The target is a Crp-type helix-turn-helix domain-containing protein from Cyanophyceae: MIYLETTTSRVYKRREMLPRRDSFIWKIESGVVRSLTWTEDGQVICSGLWANGDVIGSELTNLRPYEMECLTDVQLTDVPRSQWGDYVDEIIRHSQTKEFLLKISHCRAKDDALRQLLGWLTYRFGEDDRHGRLIGLQLTHQELADLIGSTRVTVTRIINDLEKVGFISRKGRKLLFLAESADQWHYEI

The starting binder is a 67-residue minibinder: MEFDLEDFIKRLRASGQLRPMRLFFKRIATAHERGYPLEDAQTALEKELYEYLKENKDFENIEKYFY

This is the structural model for those sequences.
Amino acid sequence: MIYLETTTSRVYKRREMLPRRDSFIWKIESGVVRSLTWTEDGQVICSGLWANGDVIGSELTNLRPYEMECLTDVQLTDVPRSQWGDYVDEIIRHSQTKEFLLKISHCRAKDDALRQLLGWLTYRFGEDDRHGRLIGLQLTHQELADLIGSTRVTVTRIINDLEKVGFISRKGRKLLFLAESADQWHYEI
Amino acid sequence: MEFDLEDFIKRLRASGQLRPMRLFFKRIATAHERGYPLEDAQTALEKELYEYLKENKDFENIEKYFY
């Protein structure tokens, strides 16, 4: 008897933690999840931001501890191990995203790390606006710090500096990546 | 063996563990809300909090101590 597992849709609310599951990963249909670990001395590290089209799950990492926090309401589809071959591109992209975030978290100049992160956020979450591209995801300064291996205070200082020079501006609680800055984002630095 | 939440929080702050334990707390709270079985607590601090939360389910008020 061949047992066909149906894909199960699941909904989690903002601030909820996804359970760790063996033999499954999830495809994100909507919303944003961040993956987290921490060092023995309590430094929290964000190892990824995951959204529509990405796969996530404890089967994709050997990190311990490992937590997955919903930054928004999230809709997920279960992907059992028997179906992972259909998601090879998504699994590869998952690895590539972790490599990018690892690289920028090791930048000594945290202003450079944050610029690269903001460029990536614009690429991943950007929406067209009259004056540039609006980053459609609201991240706190602490959440940004966890992504680049910095502190909330340092991120606050850099954000204020970037706003003063016209690299970004604020639109409500979101960051607007100005059109001039989008050209700079395409440079290799 | 009396657990004192305020003292526990002070110990977390002194050791730099407040943020990780907040995340652990949130996983317990999510599991409780959803009716999931809880995974084993791994560290001594996690075990202390887990034992307290087995008997104390006012998660909304308890969460405030982590901020």
């Amino acid at each position: 008897m061949i047992y066909l597992e149906t894909t199960t849709s699941r909904v989690y609310k903002r601030r909820e933690m996804l359970p760790r599951r063996d033999s499954f990963i999830w495809k994100i249909e909507s919303g944003v999840v961040r993956s987290l670990t921490w060092t023995e001395d309590g430094q929290v590290i964000c190892s990824g931001l995951w959204a529509n089209g990405d796969v996530i799950g404890s089967e994709l990492t050997n990190l311990r501890p490992y937590e997955m926090e919903c930054l928004t309401d999230v809709q997920l589809t279960d992907v059992p191990r028997s179906q992972w071959g259909d998601y090879v591109d998504e699994i590869i992209r998952h690895s590539q995203t972790k490599e990018f975030l690892l690289k920028i978290s090791h930048c000594r100049a945290k202003d450079d790390a944050l610029r690269q992160l903001l460029g990536w956020l614009t690429y991943r979450f950007g929406e067209d606006d009259r004056h540039g591209r609006l980053i459609g995801l609201q991240l706190t300064h602490q959440e940004l710090a966890d992504l680049i291996g910095s502190t909330r205070v340092t991120v606050t200082r850099i954000i204020n500096d970037l706003e003063k020079v016209g690299f970004i501006s604020r639109k409500g609680r979101k960051l607007l990546f100005l059109a001039e800055s989008a050209d700079q984002w395409h440079y290799e630095i | 063996m009396e657990f004192d939440l305020e003292d526990f929080i002070k110990r977390l702050r002194a050791s730099g563990q407040l943020r990780p334990m907040r995340l652990f707390f949130k996983r317990i709270a999510t599991a409780h809300e959803r009716g999931y079985p809880l995974e084993d607590a791994q560290t001594a601090l996690e075990k202390e909090l887990y034992e307290y939360l087995k008997e104390n389910k006012d998660f909304e008020n308890i969460e405030k101590y982590f901020y």

The site centers on a hydrophobic patch formed by the target's Met17, Leu36, Trp38 and Val44. Around it lie Tyr12 and a charged rim that includes Arg15, Glu16, Arg20, Glu67, Glu69 and Asp146. The binder covers this surface with its second helix and the following loop.

All structures and binding effects here are computed, not measured. Each variant is compared with the parent sequence, the best design up to that point.

## Variant 1

Pro20→Ile, Leu23→Ala, Tyr36→Phe and Glu46→Met are together predicted to be strongly deleterious. No reliable binding pose emerges. In the parent sequence, the binder's Pro20 and Leu23 share the hydrophobic patch, both touching target Trp38 and Val44. Alanine may leave a hollow there, while phenylalanine lacks the hydroxyl that Tyr36 uses to hydrogen-bond to target Tyr12.

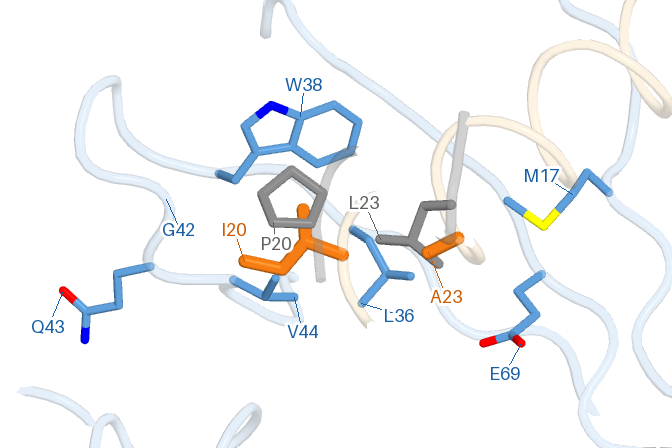
Leu23→Ala and Pro20→Ile overlaid on the parent pose near target Met17, Trp38 and Val44, with old side chains gray, new ones orange and target residues blue. In every panel, a dashed line is a polar contact in that particular model; the text counts only contacts that most of the models share.

## Variant 2

The prediction for Pro20→Phe with Glu33→Asp is strongly deleterious, and the binder cannot be placed with confidence. Its Glu33 only grazes target Glu16, whereas Pro20 nestles against target Trp38, Gly42 and Val44. The likelier culprit is therefore the large aromatic ring, in a spot that suits compact proline.

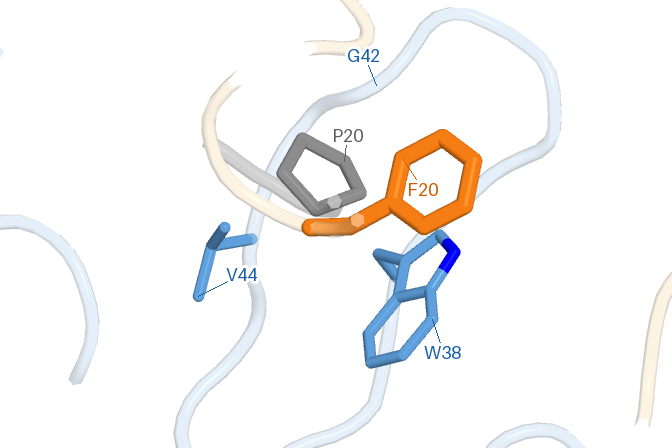
Pro20→Phe beside target Trp38, Gly42 and Val44.

## Variant 3

Combining Thr30→Asn, Arg34→Ile and Tyr36→Trp is predicted to be highly deleterious. The original residues all grip one edge of the site: Thr30 hydrogen-bonds to the backbone of target Met17, Arg34 pairs with target Glu16, and Tyr36 hydrogen-bonds to target Tyr12. Isoleucine cannot supply Arg34's polar contacts, but with no dependable pose, the damage cannot be traced to one mutation.

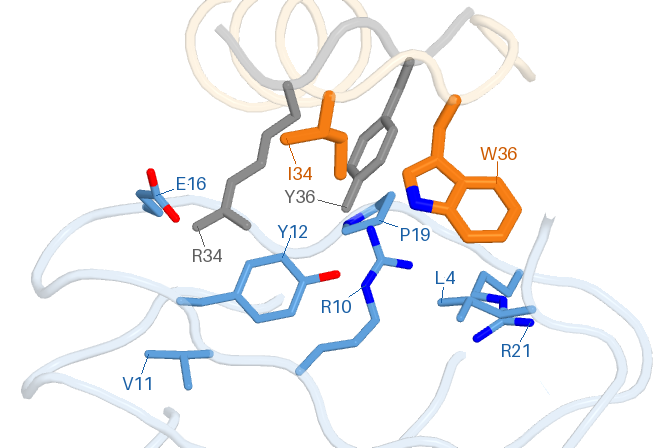
Tyr36→Trp and Arg34→Ile near target Val11, Tyr12, Glu16 and Pro19.

## Variant 4

Arg19→Gln plus Arg34→His is predicted to be deleterious. On the binder's second helix, Arg19 forms a salt bridge with target Asp146 and lies against target Val44 and Gln142; glutamine merely brushes Val44. His34 stays against target Tyr12 and hydrogen-bonds to target Glu16, though arginine's bond to the target's Val11 backbone is gone. Position 19 gives up more, so it may account for the decline.

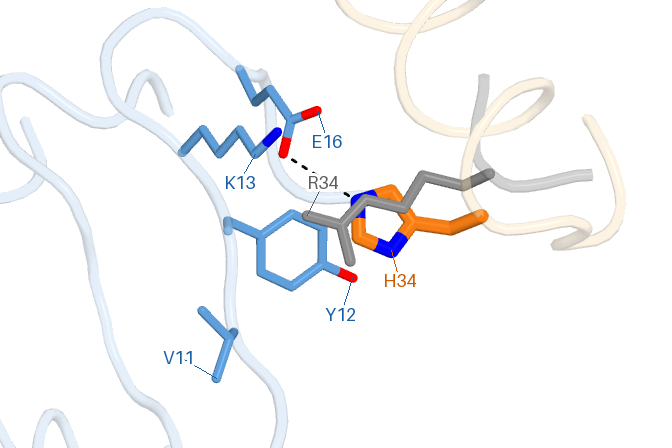
Arg34→His among target Val11, Tyr12, Lys13 and Glu16.

## Variant 5

For Gln17→Phe, Pro20→Glu and Leu23→Ile, the predicted effect is severely deleterious. The pose becomes uncertain. Phenylalanine cannot reproduce Gln17's hydrogen bond to the backbone of target Glu40, and glutamate brings a charge to proline's nonpolar seat. Isoleucine, branched close to the backbone, may also fit the patch differently from leucine.

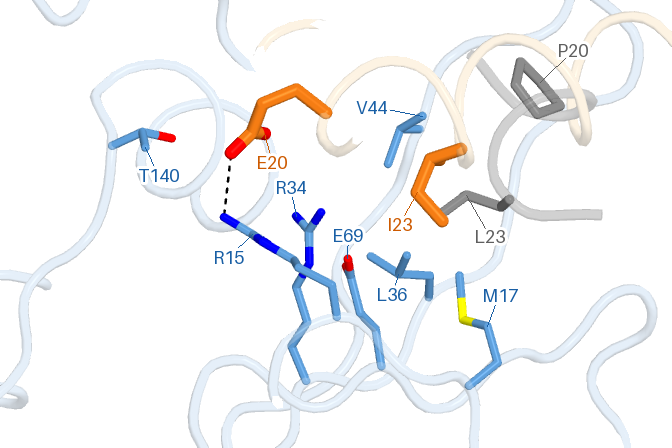
Leu23→Ile and Pro20→Glu, shown with target Met17, Leu36, Val44 and Glu69.

## Variant 6

Pro20→Leu, Leu23→Thr, Arg27→Glu and Thr30→Val are predicted to be strongly deleterious as a group. They alter much of the helix's binding face, and no convincing pose remains. Threonine offers the patch less nonpolar surface than leucine, and valine lacks Thr30's hydroxyl. The binder's Arg27 normally pairs with target Glu67, so a glutamate there would probably be repelled.

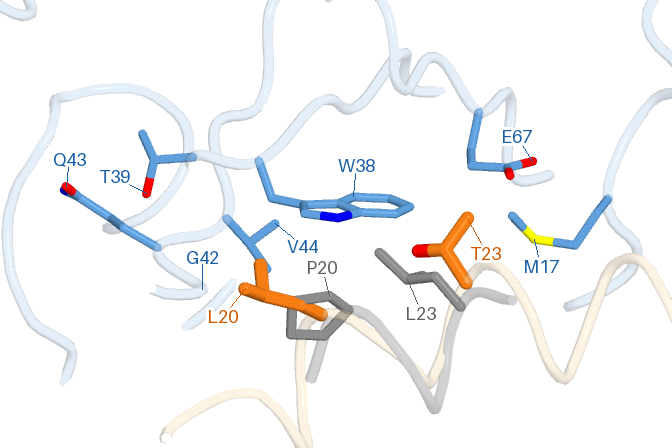
Pro20→Leu and Leu23→Thr overlaid on the parent pose near target Met17, Trp38, Gly42 and Val44.

## Variant 7

Ser15→Glu, Arg19→Val, Lys26→Arg and Arg27→Lys add up to a strongly deleterious prediction. The binder's Arg26 and Lys27 preserve the salt bridges to target Glu69 and Glu67, and Glu15, like serine, hardly reaches the target. Val19 still touches target Val44 but gives up Gln142 and the bridge to Asp146. Packing also thins between binder position 26 and target Arg15, and between binder Thr30 and target Met17.

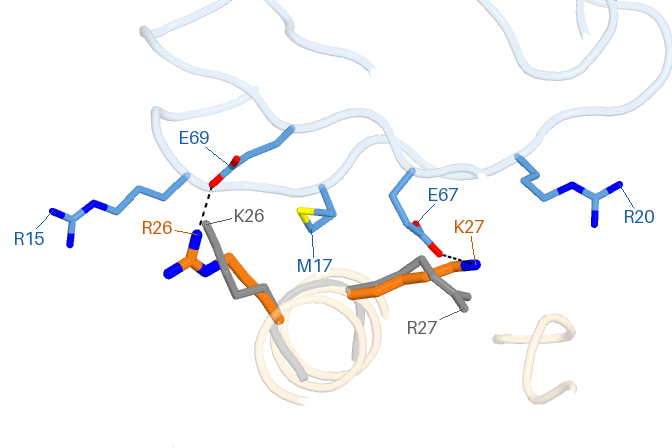
Lys26→Arg and Arg27→Lys near target Arg15, Met17, Glu67 and Glu69.

## Variant 8

Together, Leu23→Asp, Arg34→Asn and Glu46→Leu are predicted to be very deleterious. The model finds no trustworthy arrangement for the complex. Aspartate would bury a charge where Leu23 meets the hydrophobic patch, which is usually costly. Asparagine may be too short to follow the binder's Arg34 to target Glu16, while Glu46 has little contact to lose.

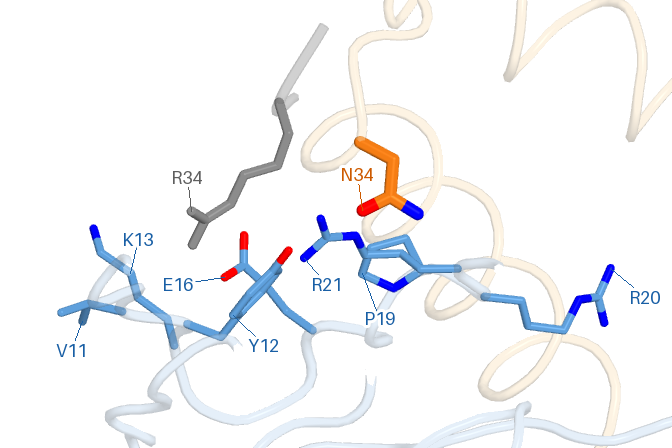
Arg34→Asn overlaid on the parent pose near target Val11, Tyr12 and Glu16.

## Variant 9

Thr30→Lys, Glu39→Gln and Glu46→Asp are predicted to have a strongly deleterious effect, again without a settled pose. The binder's small Thr30 sits close against target Glu16 and Met17, where a long lysine may not fit. Glutamine also removes the charge behind Glu39's salt bridge to target Arg20. Either could contribute.

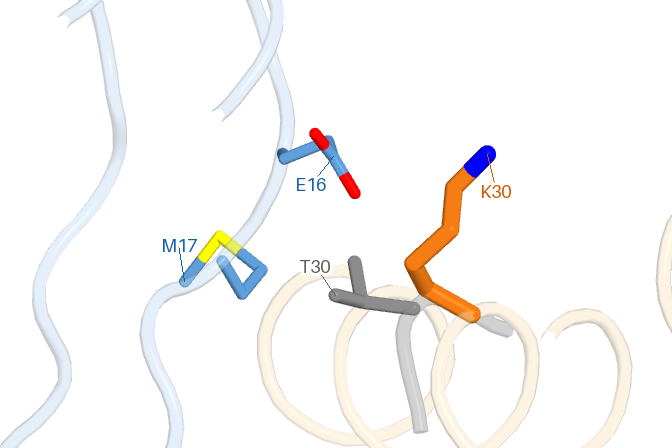
Thr30→Lys beside target Glu16 and Met17.

## Variant 10

The pair Arg19→Val and Arg27→Lys is predicted to be strongly deleterious. Both appeared in variant 7, and they prove sufficient for a large decline, this time with no reliable pose. Lysine could still reach target Glu67 in that earlier model, so suspicion leans toward losing the bridge from binder Arg19 to target Asp146. Neither mutation is tested alone, however.

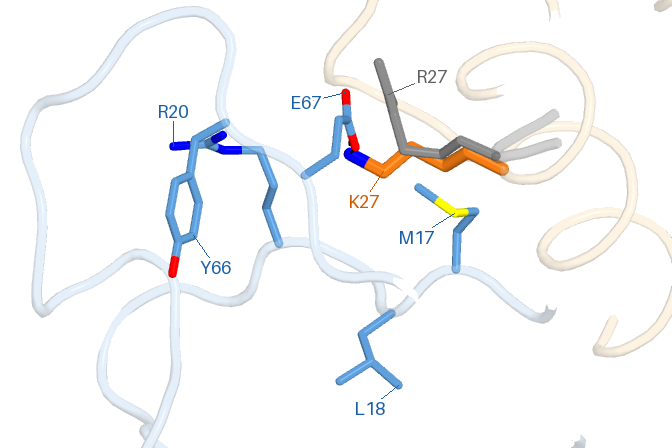
Arg27→Lys near target Met17, Arg20 and Glu67.

## Variant 11

Gln17→Met, Lys26→Arg, Arg34→His and Gln42→Asp are predicted to be beneficial, and this variant becomes the parent sequence. In the binder's loop, Gln42 has no consistent contact, but Asp42 lies against target Arg64 and forms a salt bridge with target Arg20, as binder Glu39 loses its own. The binder's Met17 trades a hydrogen bond for light contact around target Trp38.

Arg26 keeps the bridge to target Glu69, and His34 again engages target Tyr12 and Glu16. Both appeared in poorer variants that also replaced Arg19, which strengthens the case for that arginine without showing which mutation helps here.

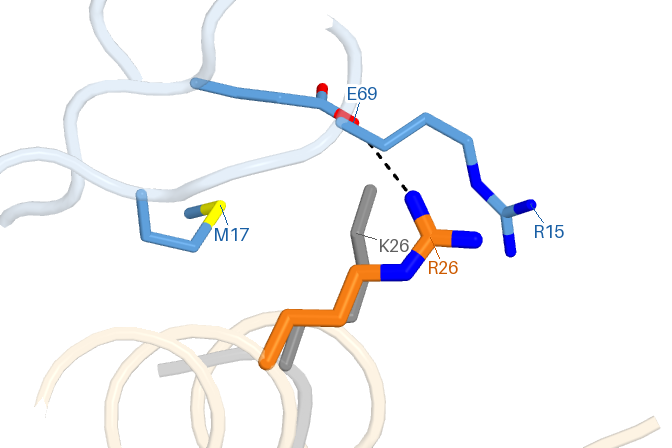
Lys26→Arg among target Arg15, Met17 and Glu69.

## Variant 12

Gly16→Lys with Tyr36→Phe is predicted to be neutral, so the parent sequence stays. Lysine, like glycine, only skims target Asp41 and Gly42. Phe36 still rests on target Tyr12 and Pro19 but loses the hydrogen bond to Tyr12, and binder Tyr67 loses one to target Arg15. Neither bond seems essential in this setting.

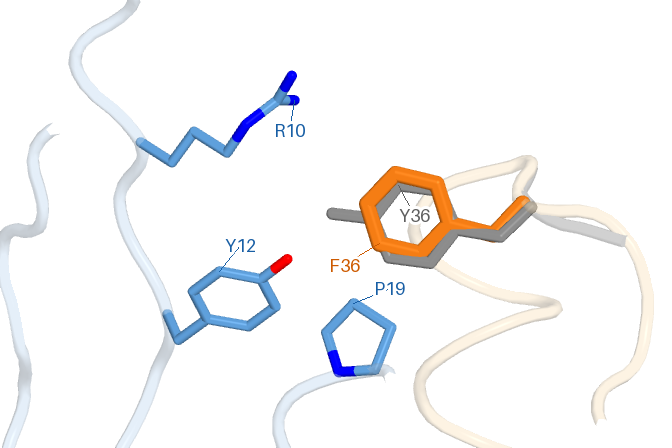
Tyr36→Phe near target Arg10, Tyr12 and Pro19.

## Variant 13

The prediction for Leu23→Phe, Tyr36→Glu and Glu39→Gln is beneficial, and all three are carried forward. Phe23 keeps leucine's contacts across the hydrophobic patch and extends to target Glu69, plausibly filling the space better. Glu36 sheds the ring's packing but still hydrogen-bonds to target Tyr12. Gln39 replaces a now idle glutamate, resting against target Arg20 and hydrogen-bonding to its backbone.

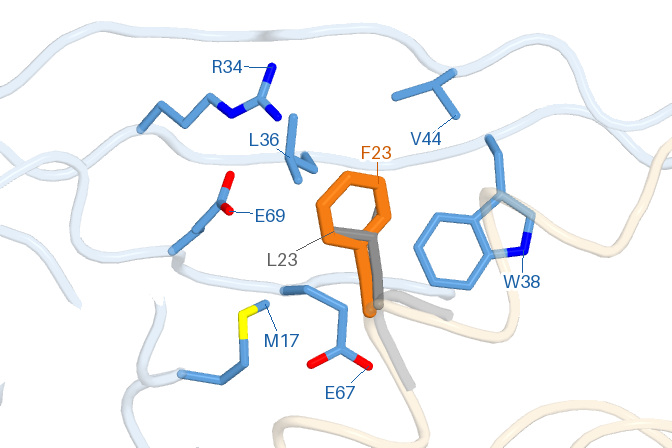
Leu23→Phe against target Met17, Leu36, Trp38, Val44 and Glu69.

## Variant 14

Glu33→Lys and Glu46→Gly are jointly predicted to be beneficial, giving a new parent sequence. Both binder glutamates sit near like charges, Glu33 by target Glu16 and Glu46 by target Glu67. Lys33 turns the first repulsion into a salt bridge, and Gly46 removes the second.

Elsewhere, binder Met21 settles on target Trp38, and binder Asp42 hydrogen-bonds to the target's Tyr66 backbone, although it now lies close to target Glu67. A better charge match is a reasonable explanation for the gain.

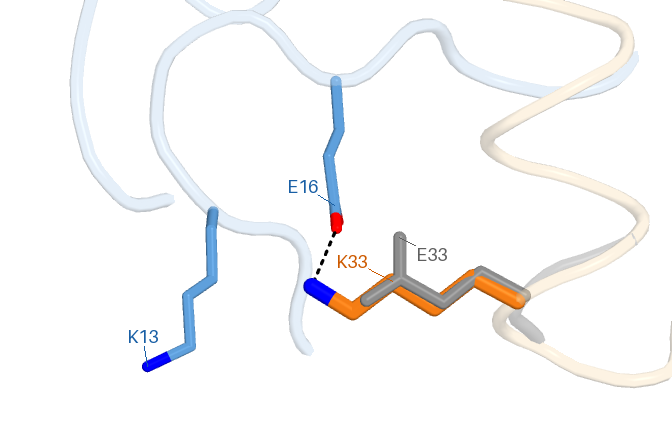
Glu33→Lys near target Lys13 and Glu16.

## Variant 15

Phe23→Leu, His34→Arg, Tyr50→Gln and Tyr65→Lys are predicted to be deleterious and are not kept. Leu23 no longer reaches target Glu69, while Arg34 regains its bonds to target Glu16 and the Val11 backbone. Binder Arg26 and Asp40 lose hydrogen bonds to target Arg15 and Arg20, respectively. The result fits a preference for Phe23, but the two tyrosines, which have no lasting target contact, could matter through the binder's fold.

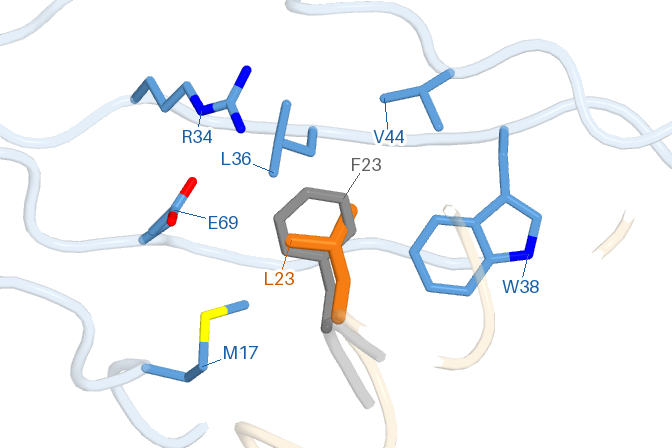
Phe23→Leu against target Met17, Leu36, Trp38 and Val44.

## Variant 16

Phe24→Pro, Arg26→Ala, Arg27→Tyr and Pro37→Asp are predicted to be strongly deleterious, leaving the parent sequence in place. Ala26 and Tyr27 abandon the salt bridges to target Glu69 and Glu67. Tyrosine adds packing on target Pro19 and Arg20, and binder Arg22 steps in at Glu69, but apparently neither compensates. Pro24 touches target Trp38 yet may distort the helix, and Asp37 stays clear of the target.

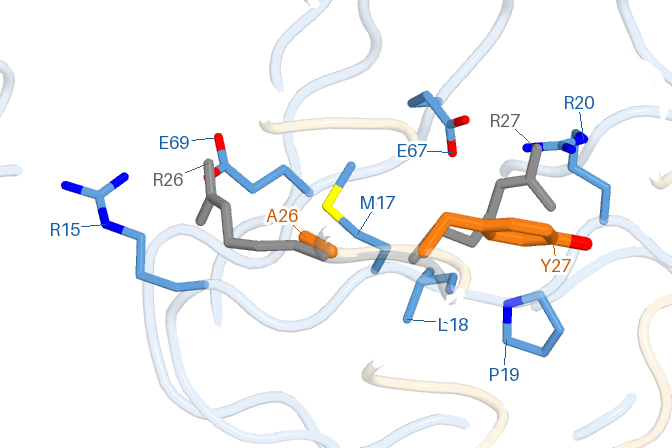
Arg27→Tyr and Arg26→Ala near target Met17, Pro19, Glu67 and Glu69.

## The best design

Variant 14 is the best overall, carrying Gln17→Met, Leu23→Phe, Lys26→Arg, Glu33→Lys, Arg34→His, Tyr36→Glu, Glu39→Gln, Gln42→Asp and Glu46→Gly. It is predicted to be strongly beneficial relative to the start, with a confidently modelled interface.

Its sequence is: MEFDLEDFIKRLRASGMLRPMRFFFRRIATAHKHGEPLQDADTALGKELYEYLKENKDFENIEKYFY

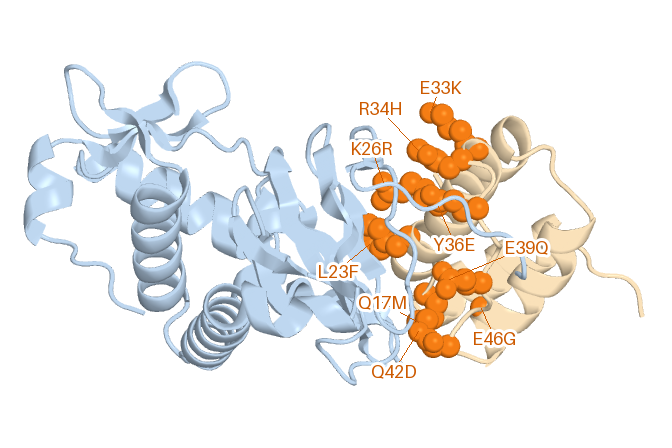
The final complex, with the target pale blue, the binder pale orange and side chains that differ from the start as orange spheres.

## What this target wants

Because the mutations come in groups, these preferences are inferences. At the center, the predictions favor compact Pro20 and a large hydrophobic residue such as Phe23 on the target's patch, flanked by binder Met17 and Met21 against target Trp38.

Around that core, they favor complementary charges: binder Arg19 for target Asp146, Arg26 for Glu69, Arg27 for Glu67 and Lys33 for Glu16. Small, polar Thr30 suits the target's Met17 backbone, and His34 suits its Tyr12 and Glu16. In the binder's loop, Gln39 and Asp42 hold target Arg20, while position 36 is more forgiving and accepts a glutamate that pairs with target Arg10 in the final model.

The predictions argue against replacing the binder's Arg19, Pro20 or Thr30, putting small or charged residues at position 23, removing the positive charges at 26 and 27, or keeping acidic side chains at 33 and 46, where they face the target's glutamates.